Designing a minibinder against a bacterial thioesterase

The binder covers an exposed strand of a thioesterase from Pseudomonadota, together with the helix beside it and a neighbouring strand and loop.

Target sequence: MTDLSIPSPHCDTLLVKPDWLDENGHMNVSFYSRAFDLGGEVFFRDCGIGWDYTREGFGTIFMTRCHFDFRRELMGGDPLLVTTRLIDWSPKLVHTYQALYHQDAGYFAASAEMLFIHVSFADRTSMEMSEQILARLEQIAAVHQMLPRPDNLGMQIEIRR

Starting binder, 82 residues: MKFVFRSERETEDGKEEVVIEIVLDEDKRTAHVEVNDKFDVEELAEGAEELVRELKAKSGSNEMIALAIEILEMLLARLRGR

The predicted pose of the binder on its target:
Amino acid sequence: MTDLSIPSPHCDTLLVKPDWLDENGHMNVSFYSRAFDLGGEVFFRDCGIGWDYTREGFGTIFMTRCHFDFRRELMGGDPLLVTTRLIDWSPKLVHTYQALYHQDAGYFAASAEMLFIHVSFADRTSMEMSEQILARLEQIAAVHQMLPRPDNLGMQIEIRR
Amino acid sequence: MKFVFRSERETEDGKEEVVIEIVLDEDKRTAHVEVNDKFDVEELAEGAEELVRELKAKSGSNEMIALAIEILEMLLARLRGR
């Protein structure tokens, strides 16, 4: 009997930090974007374009479009689950969908659909990603394309060809 | 609410324009950001810095303006490589 792996998005866990709170103990909406950024690092690191890539001076992924959808409140100390999935890509572009859940209660709190462009620091402008990075994106896409389509995907973001 | 940075310069290939646009919708609880794809990294960073200064000067307790500032600060961190 062969056991089959179920495809899953990249994910990471966080806690709502005290510094992220408003006066009522709720997570300030501005920090939802920070949670998506932090929680997405596991995905970009796997692609070879995470913060190490940037700090070493090669380049960065730069958000050129985003759409945030904020649905439910989160409180200080709440455990968060951030999922990141690759929706589409091209030699210069990475299109992601992220979801933010309350990890214990399981409810969906927010989403972020984002379009990133790869930037070369040496050239000071957008540049195609390396063959190694593109090959890894292709591998990840094959797994993530098996996942159910998010209900709110396609909020005006697409890679034009 | 809409915040726009726009800068134009002459280059060997003609005019280039850096545009950063942020659109916030308090009623729908959504935010859209768009940056044009013709940019110089340093000029884009300078534009983002100028928008941050503008937004901080206008920022009271508006949470959507705080969101715009946070988005721009994260963009700057990426452009600066830190």
């Amino acid at each position: 009997m062969t056991d089959l792996s179920i495809p899953s998005p990249h994910c990471d866990t966080l806690l709502v930090k005290p510094d992220w709170l408003d006066e009522n103990g709720h997570m300030n909406v501005s920090f939802y974007s920070r949670a998506f950024d932090l929680g997405g690092e596991v995905f970009f690191r796997d692609c070879g374009i995470g913060w190490d890539y940037t700090r070493e001076g090669f380049g960065t992924i730069f958000m050129t479009r985003c759409h945030f959808d904020f649905r439910r409140e989160l409180m200080g100390g709440d455990p968060l689950l951030v999922t990141t999935r690759l929706i589409d890509w091209s030699p210069k572009l990475v299109h992601t969908y992220q979801a933010l859940y309350h990890q214990d209660a399981g409810y969906f709190a927010a989403s972020a659909e984002m379009l990133f462009i790869h930037v070369s620091f040496a050239d000071r402008t957008s540049m195609e990603m390396s063959e190694q990075i593109l090959a890894r994106l292709e591998q990840i896409a094959a797994v993530h394309q098996m996942l159910p389509r998010p209900d709110n995907l396609g909020m005006q973001i697409e890679i034009r060809r | 609410m809409k915040f726009v940075f726009r800068s134009e310069r002459e280059t060997e290939d003609g005019k280039e324009e850096v545009v950063i646009e942020i659109v916030l919708d308090e009623d729908k609880r959504t935010a859209h950001v768009e940056v044009n794809d013709k940019f110089d990294v340093e000029e884009l960073a300078e534009g983002a810095e100028e928008l941050v200064r503008e937004l901080k000067a206008k920022s009271g307790s508006n949470e959507m303006i705080a969101l715009a500032i946070e988005i721009l600060e994260m963009l700057l961190a990426r452009l600066r490589g830190r």

The binder's third strand pairs with the target's strand from Thr64 to Phe70. Its second helix lies across the target's Ser30, Arg34, Phe62 and Phe68, and its first helix begins beside the target's Arg124. All structures and changes in binding here are computed, and none is checked by experiment. Mutations are always in the binder, and each mutant is compared with the parent, the best design so far.

1. Is the A66M mutant predicted to lose affinity for the target? No, its predicted affinity is preserved, and the parent stays. Ala66, in the binder's second helix, only grazes the target's Ser30. Methionine reaches the target's Asn28 as well, but just as lightly, so the extra length seems to find nothing to fill.

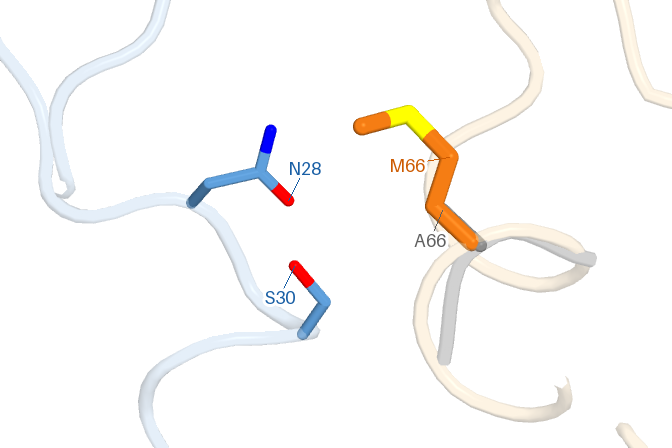
A66M beside the target's Asn28 and Ser30, with the old side chain gray, the new one orange and target residues blue. Throughout, dashed lines are the polar contacts of just the one model drawn; the description keeps to bonds found in a majority of the models.

2. True or false: M74Q+R82E strengthens predicted binding. True, modelled binding improves, and this mutant becomes the parent. Met74, in the binder's second helix, rests against the target's Ser33, Arg34 and Asp37. Glutamine keeps the Asp37 contact and hydrogen-bonds to Ser33, a plausible fit for so polar a patch. At the binder's tail, Glu82 skims the target's Trp51, as arginine did, and now Arg55, whose charge may suit it. Neither mutation can be credited alone.

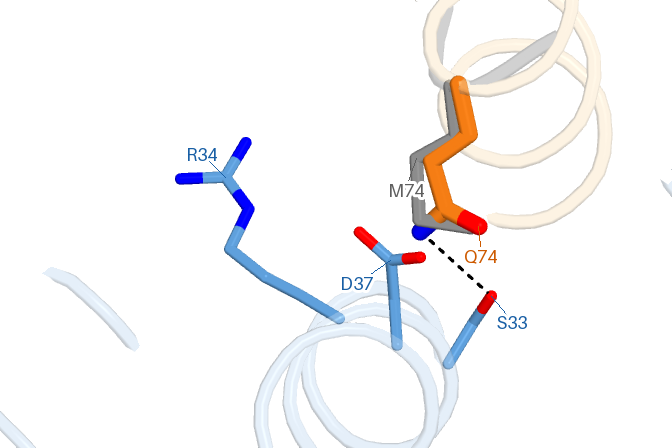
M74Q with the target's Ser33, Arg34 and Asp37.

3. Does the D37P mutant retain less predicted affinity than the parent? No, it is predicted to hold more, and it becomes the parent. The binder's Asp37, in the loop after the third strand, brushes the target's Ile117, and proline brushes both Ile117 and Thr64. Such faint contacts explain little. Proline may stiffen the loop, or help by removing a charge beside a hydrophobic side chain.

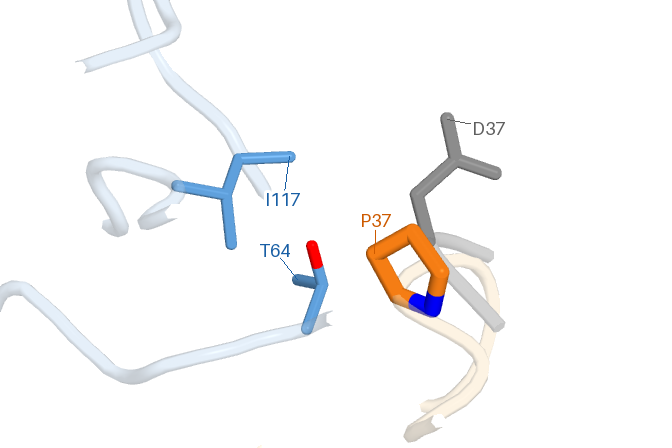
D37P near the target's Thr64 and Ile117.

4. Does the I71H mutant lose affinity in the model? Yes, predicted affinity is lost, so the parent stays. Ile71, in the binder's second helix, sits against the target's Phe68. Histidine touches the target's Met63 and Cys66 too, but the binder's Val33 loses its side-chain contact with Cys66. A polar ring probably fits this greasy spot poorly, even though it touches more.

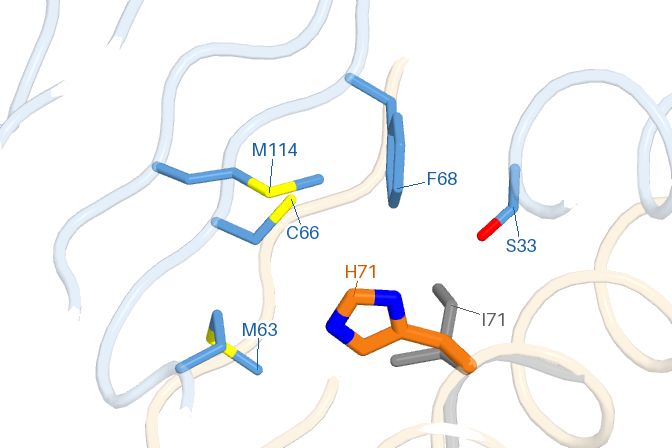
I71H among the target's Ser33, Met63, Cys66, Phe68 and Met114.

5. True or false: E70K is expected to strengthen binding. False; predicted binding is essentially unchanged, and the parent stays. Glu70, in the binder's second helix, touches the target's Ser30 and forms a salt bridge with its Arg34. Lysine gives up the bridge and lies against the target's Ser30 and Phe31, while the binder's Gln74 gains a hydrogen bond to the Arg34 backbone. The bridge appears replaceable.

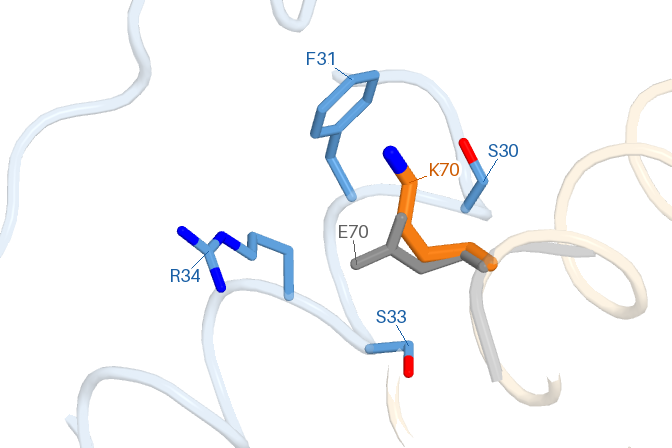
E70K with the target's Ser30, Phe31, Ser33 and Arg34.

6. Is the E70G mutant predicted to retain less affinity than the parent? No, about the same is predicted, and Glu70 is kept. Glycine makes no lasting contact with the target. The binder's Gln74 again bonds to the backbone of the target's Arg34, and the binder's Leu75 reaches the target's Met63. Either these neighbours compensate or the glutamate contributes little.

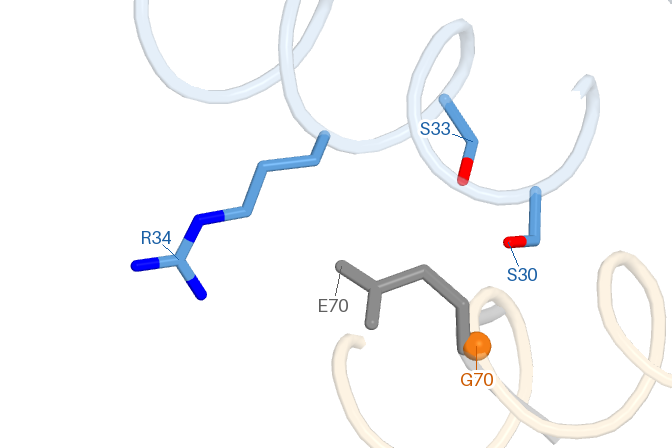
E70G with the target's Ser30, Ser33 and Arg34.

7. Does the A31K+L79V mutant lose predicted affinity? Yes, the predicted loss is large, and the parent stays. Ala31, in the binder's third strand, pairs its backbone with the target's Phe68 and nestles against that residue. Leu79, in the binder's second helix, touches the target's Phe62. The mutant cannot be placed reliably on the target, so its contacts are unknown. Lysine may crowd the strand pairing and valine may fall short of Phe62, but their effects are not separated.

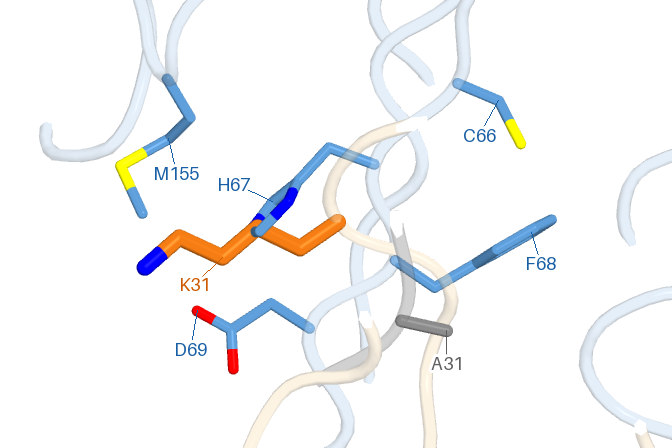
A31K, laid onto the parent's pose, with the target's Cys66, His67, Phe68, Asp69 and Met155.

8. True or false: P37F+E70D strengthens binding in the model. False; predicted binding gets weaker, and neither mutation is kept. In the binder's loop, Phe37 leans on the target's Phe62, where proline grazed Thr64 and Ile117. The binder's Asp70 trades the salt bridge with the target's Arg34 for a hydrogen bond to its Ser33. Since position 70 tolerates lysine and glycine, suspicion falls on the loop mutation, though it is not tested alone.

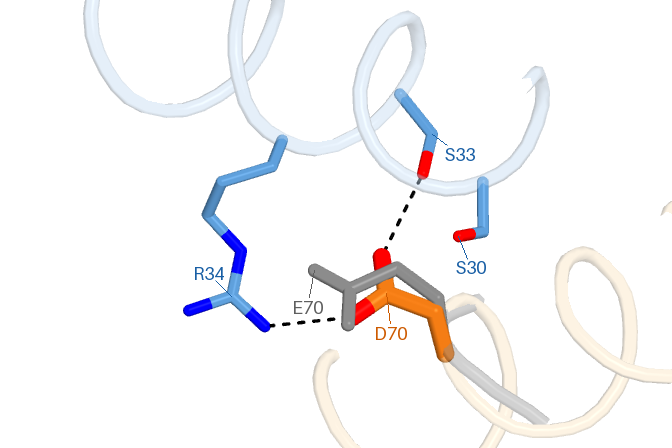
E70D with the target's Ser30, Ser33 and Arg34.

9. Does the R78F mutant retain less computed affinity than the parent? Yes, it is predicted to retain less, so Arg78 stays. This arginine, late in the binder's second helix, lies along the target's Trp51 and Ile61. Phenylalanine meets the target's Thr60 and Phe62 instead, and the binder's Val33, Glu70 and Gln74 all shed contacts. A long, flexible, positive side chain probably suits this site, near the target's acidic residues, better than a rigid ring.

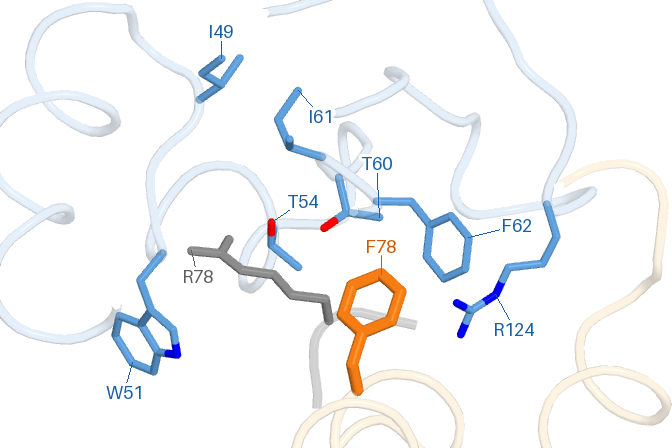
R78F among the target's Ile49, Trp51, Thr54, Thr60, Ile61, Phe62 and Arg124.

10. Is the V41Y mutant expected to lose affinity? No, modelled affinity holds steady, and the parent stays. Val41, at the start of the binder's first helix, rests on the target's Arg124. Tyrosine keeps that contact and adds the target's Phe121. There is apparently room for a ring here, but no clear reward.

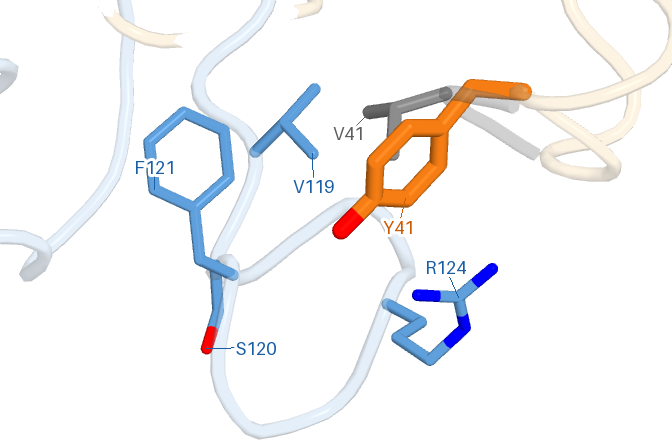
V41Y with the target's Val119, Ser120, Phe121 and Arg124.

11. True or false: V33H+R78F improves predicted binding. False; modelled binding weakens, and the parent stays. In the binder's third strand, His33 keeps valine's backbone pairing and contact with the target's Cys66 but misses its Met63. The binder's Phe78 again swaps the target's Trp51 and Ile61 for Thr60 and Phe62, and the binder's Gln74 loses its hold on the target's Ser33 and Asp37. R78F alone is already unfavorable, so the histidine's share is uncertain.

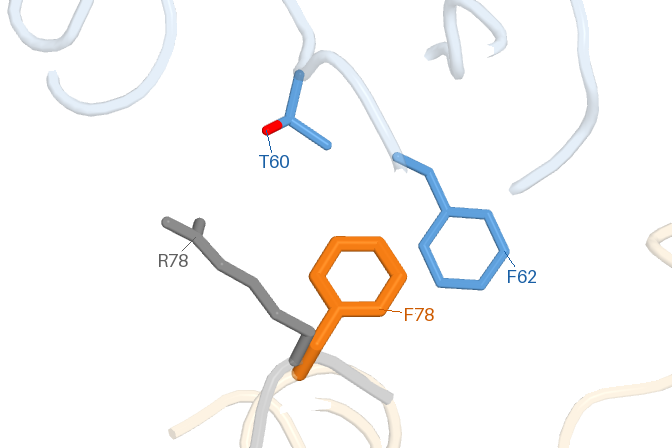
R78F, with the parent laid onto the new pose, beside the target's Thr60 and Phe62.

12. Does the L44V+L75E mutant retain less affinity than the parent in the model? Yes, far less is predicted, and both mutations are dropped. The binder's Leu44 and Leu75, one from each helix, converge on the target's Phe62. Neither replacement keeps a stable target contact, and the binder shifts position. A shorter side chain and a new charge probably undo this hydrophobic cluster, though the blame cannot be divided.

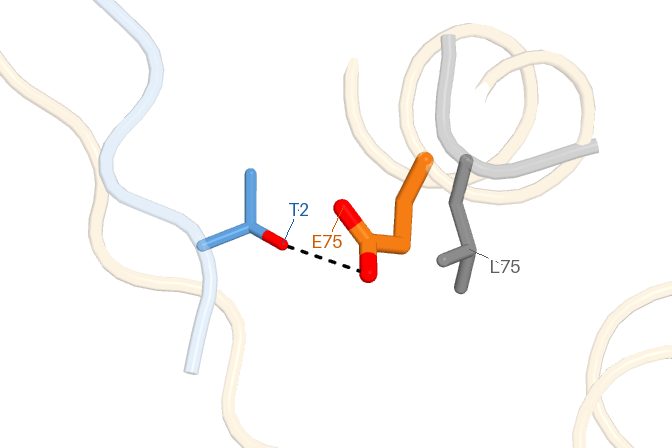
L75E, with the parent laid onto the new pose, and the target's Thr2.

13. Does the E63V mutant lose computed affinity? No, predicted affinity is about the same, and the parent stays. Glu63, early in the binder's second helix, touches the target's Val29, and valine does likewise. This contact seems to need neither the charge nor a more hydrophobic partner.

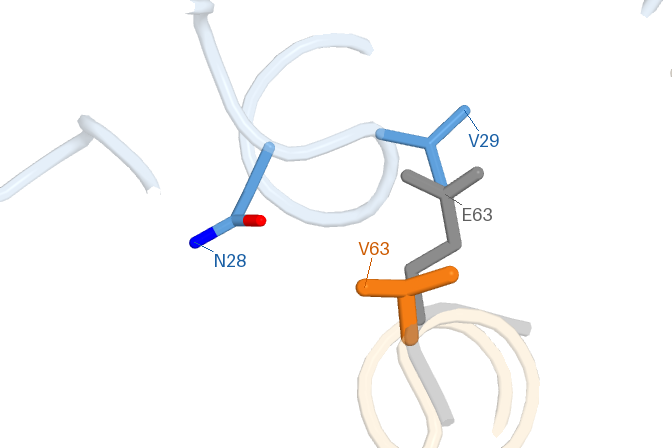
E63V beside the target's Asn28 and Val29.

14. True or false: A31V is predicted to strengthen binding. False; computed binding gets much weaker, so Ala31 stays. The alanine's backbone bond and close fit with the target's Phe68 give way to glancing contacts with Cys66, His67 and Phe68. The binder's Arg29 and His32 also lose their bonds to the target strand, while its Phe39 gains contacts at the target's Thr125 and Ser126. Even valine seems bulky enough to pry the strands apart, which would also fit the result for A31K+L79V.

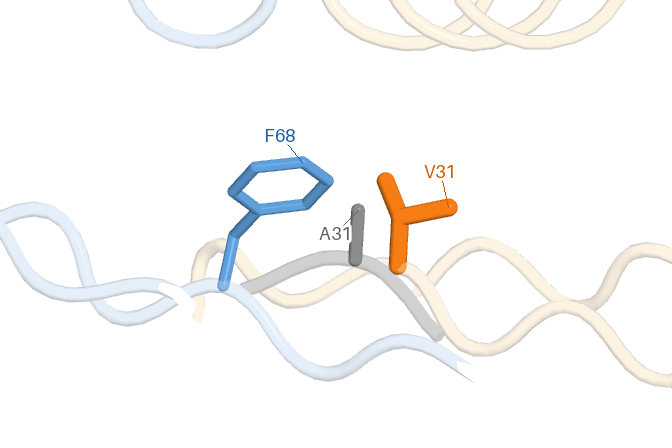
A31V with the target's Phe68.

15. Is the E16R mutant expected to retain less affinity than the parent? No, it holds more by prediction, and it becomes the parent. Position 16, in the binder's second strand, makes no lasting target contact as glutamate or arginine, so contacts do not explain the gain. An effect on overall charge or on the binder's own fold is possible.

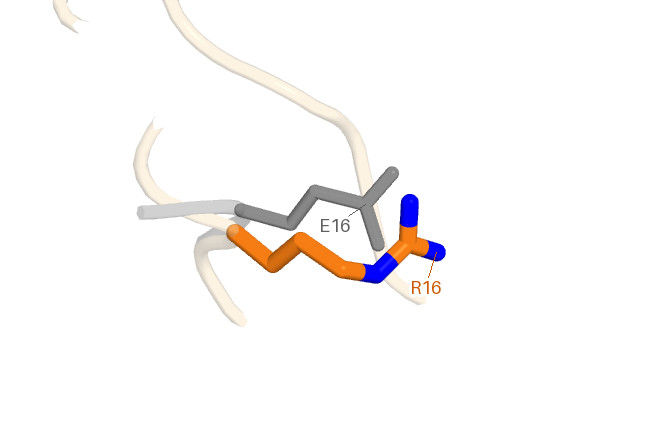
E16R, with no target residue close enough to be drawn.

16. Is the R6Q mutant predicted to lose affinity? No, predicted affinity is preserved, and the parent stays. Neither arginine nor glutamine at this position in the binder's first strand engages the target steadily, which fits the lack of change.

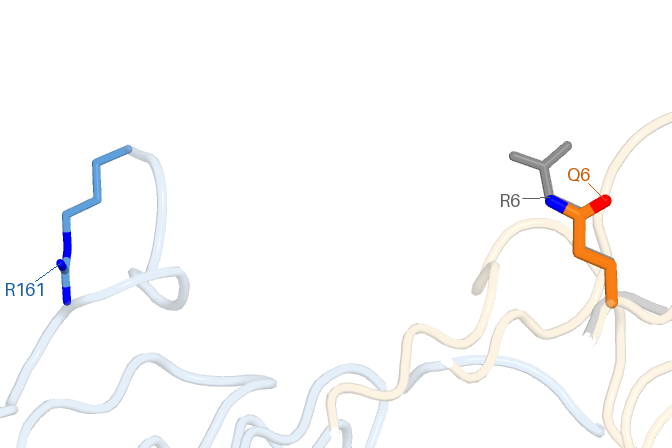
R6Q with the target's Arg161.

The best design carries E16R+D37P+M74Q+R82E. It is predicted to bind far better than the starting design, with a confidently modelled interface.

Final binder: MKFVFRSERETEDGKREVVIEIVLDEDKRTAHVEVNPKFDVEELAEGAEELVRELKAKSGSNEMIALAIEILEQLLARLRGE

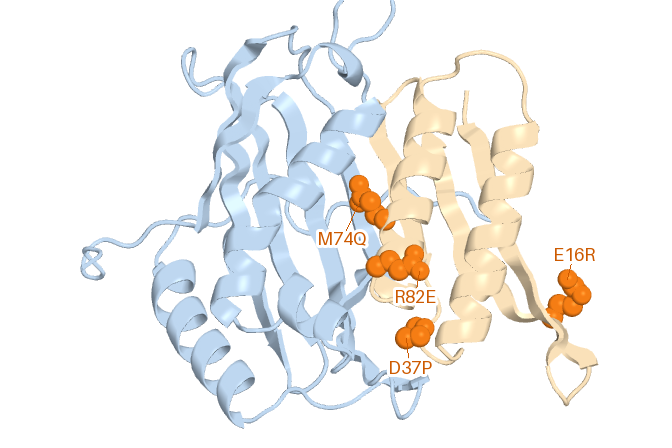
The final complex, with the target pale blue, the binder pale orange and the side chains that differ from the start as orange spheres.

The predictions favor a binder whose residues 29 to 35 pair closely with the target's exposed strand, with a side chain as small as alanine at binder position 31, facing the target's Phe68. They favor aliphatic side chains over the target's Phe62, Met63 and Phe68, supplied by the binder's Val33, Val35, Leu44, Ile71, Leu75 and Leu79, although of these only Ile71 is tested alone.

Around that core, the preferred binder has arginine at 78, lying on the target's Trp51 and bridging to its Glu41 in the final model, and proline at 37 by the target's Ile117. Glutamine at 74, bonded to the target's Ser33, is favored in company with glutamate at 82, and arginine at 16 helps for reasons unseen. Binder positions 6, 41, 63, 66 and 70 tolerate the single mutations tried. The predictions argue against bulk at 31, histidine at 71, phenylalanine at 78, and shortening or charging the leucines around the target's Phe62.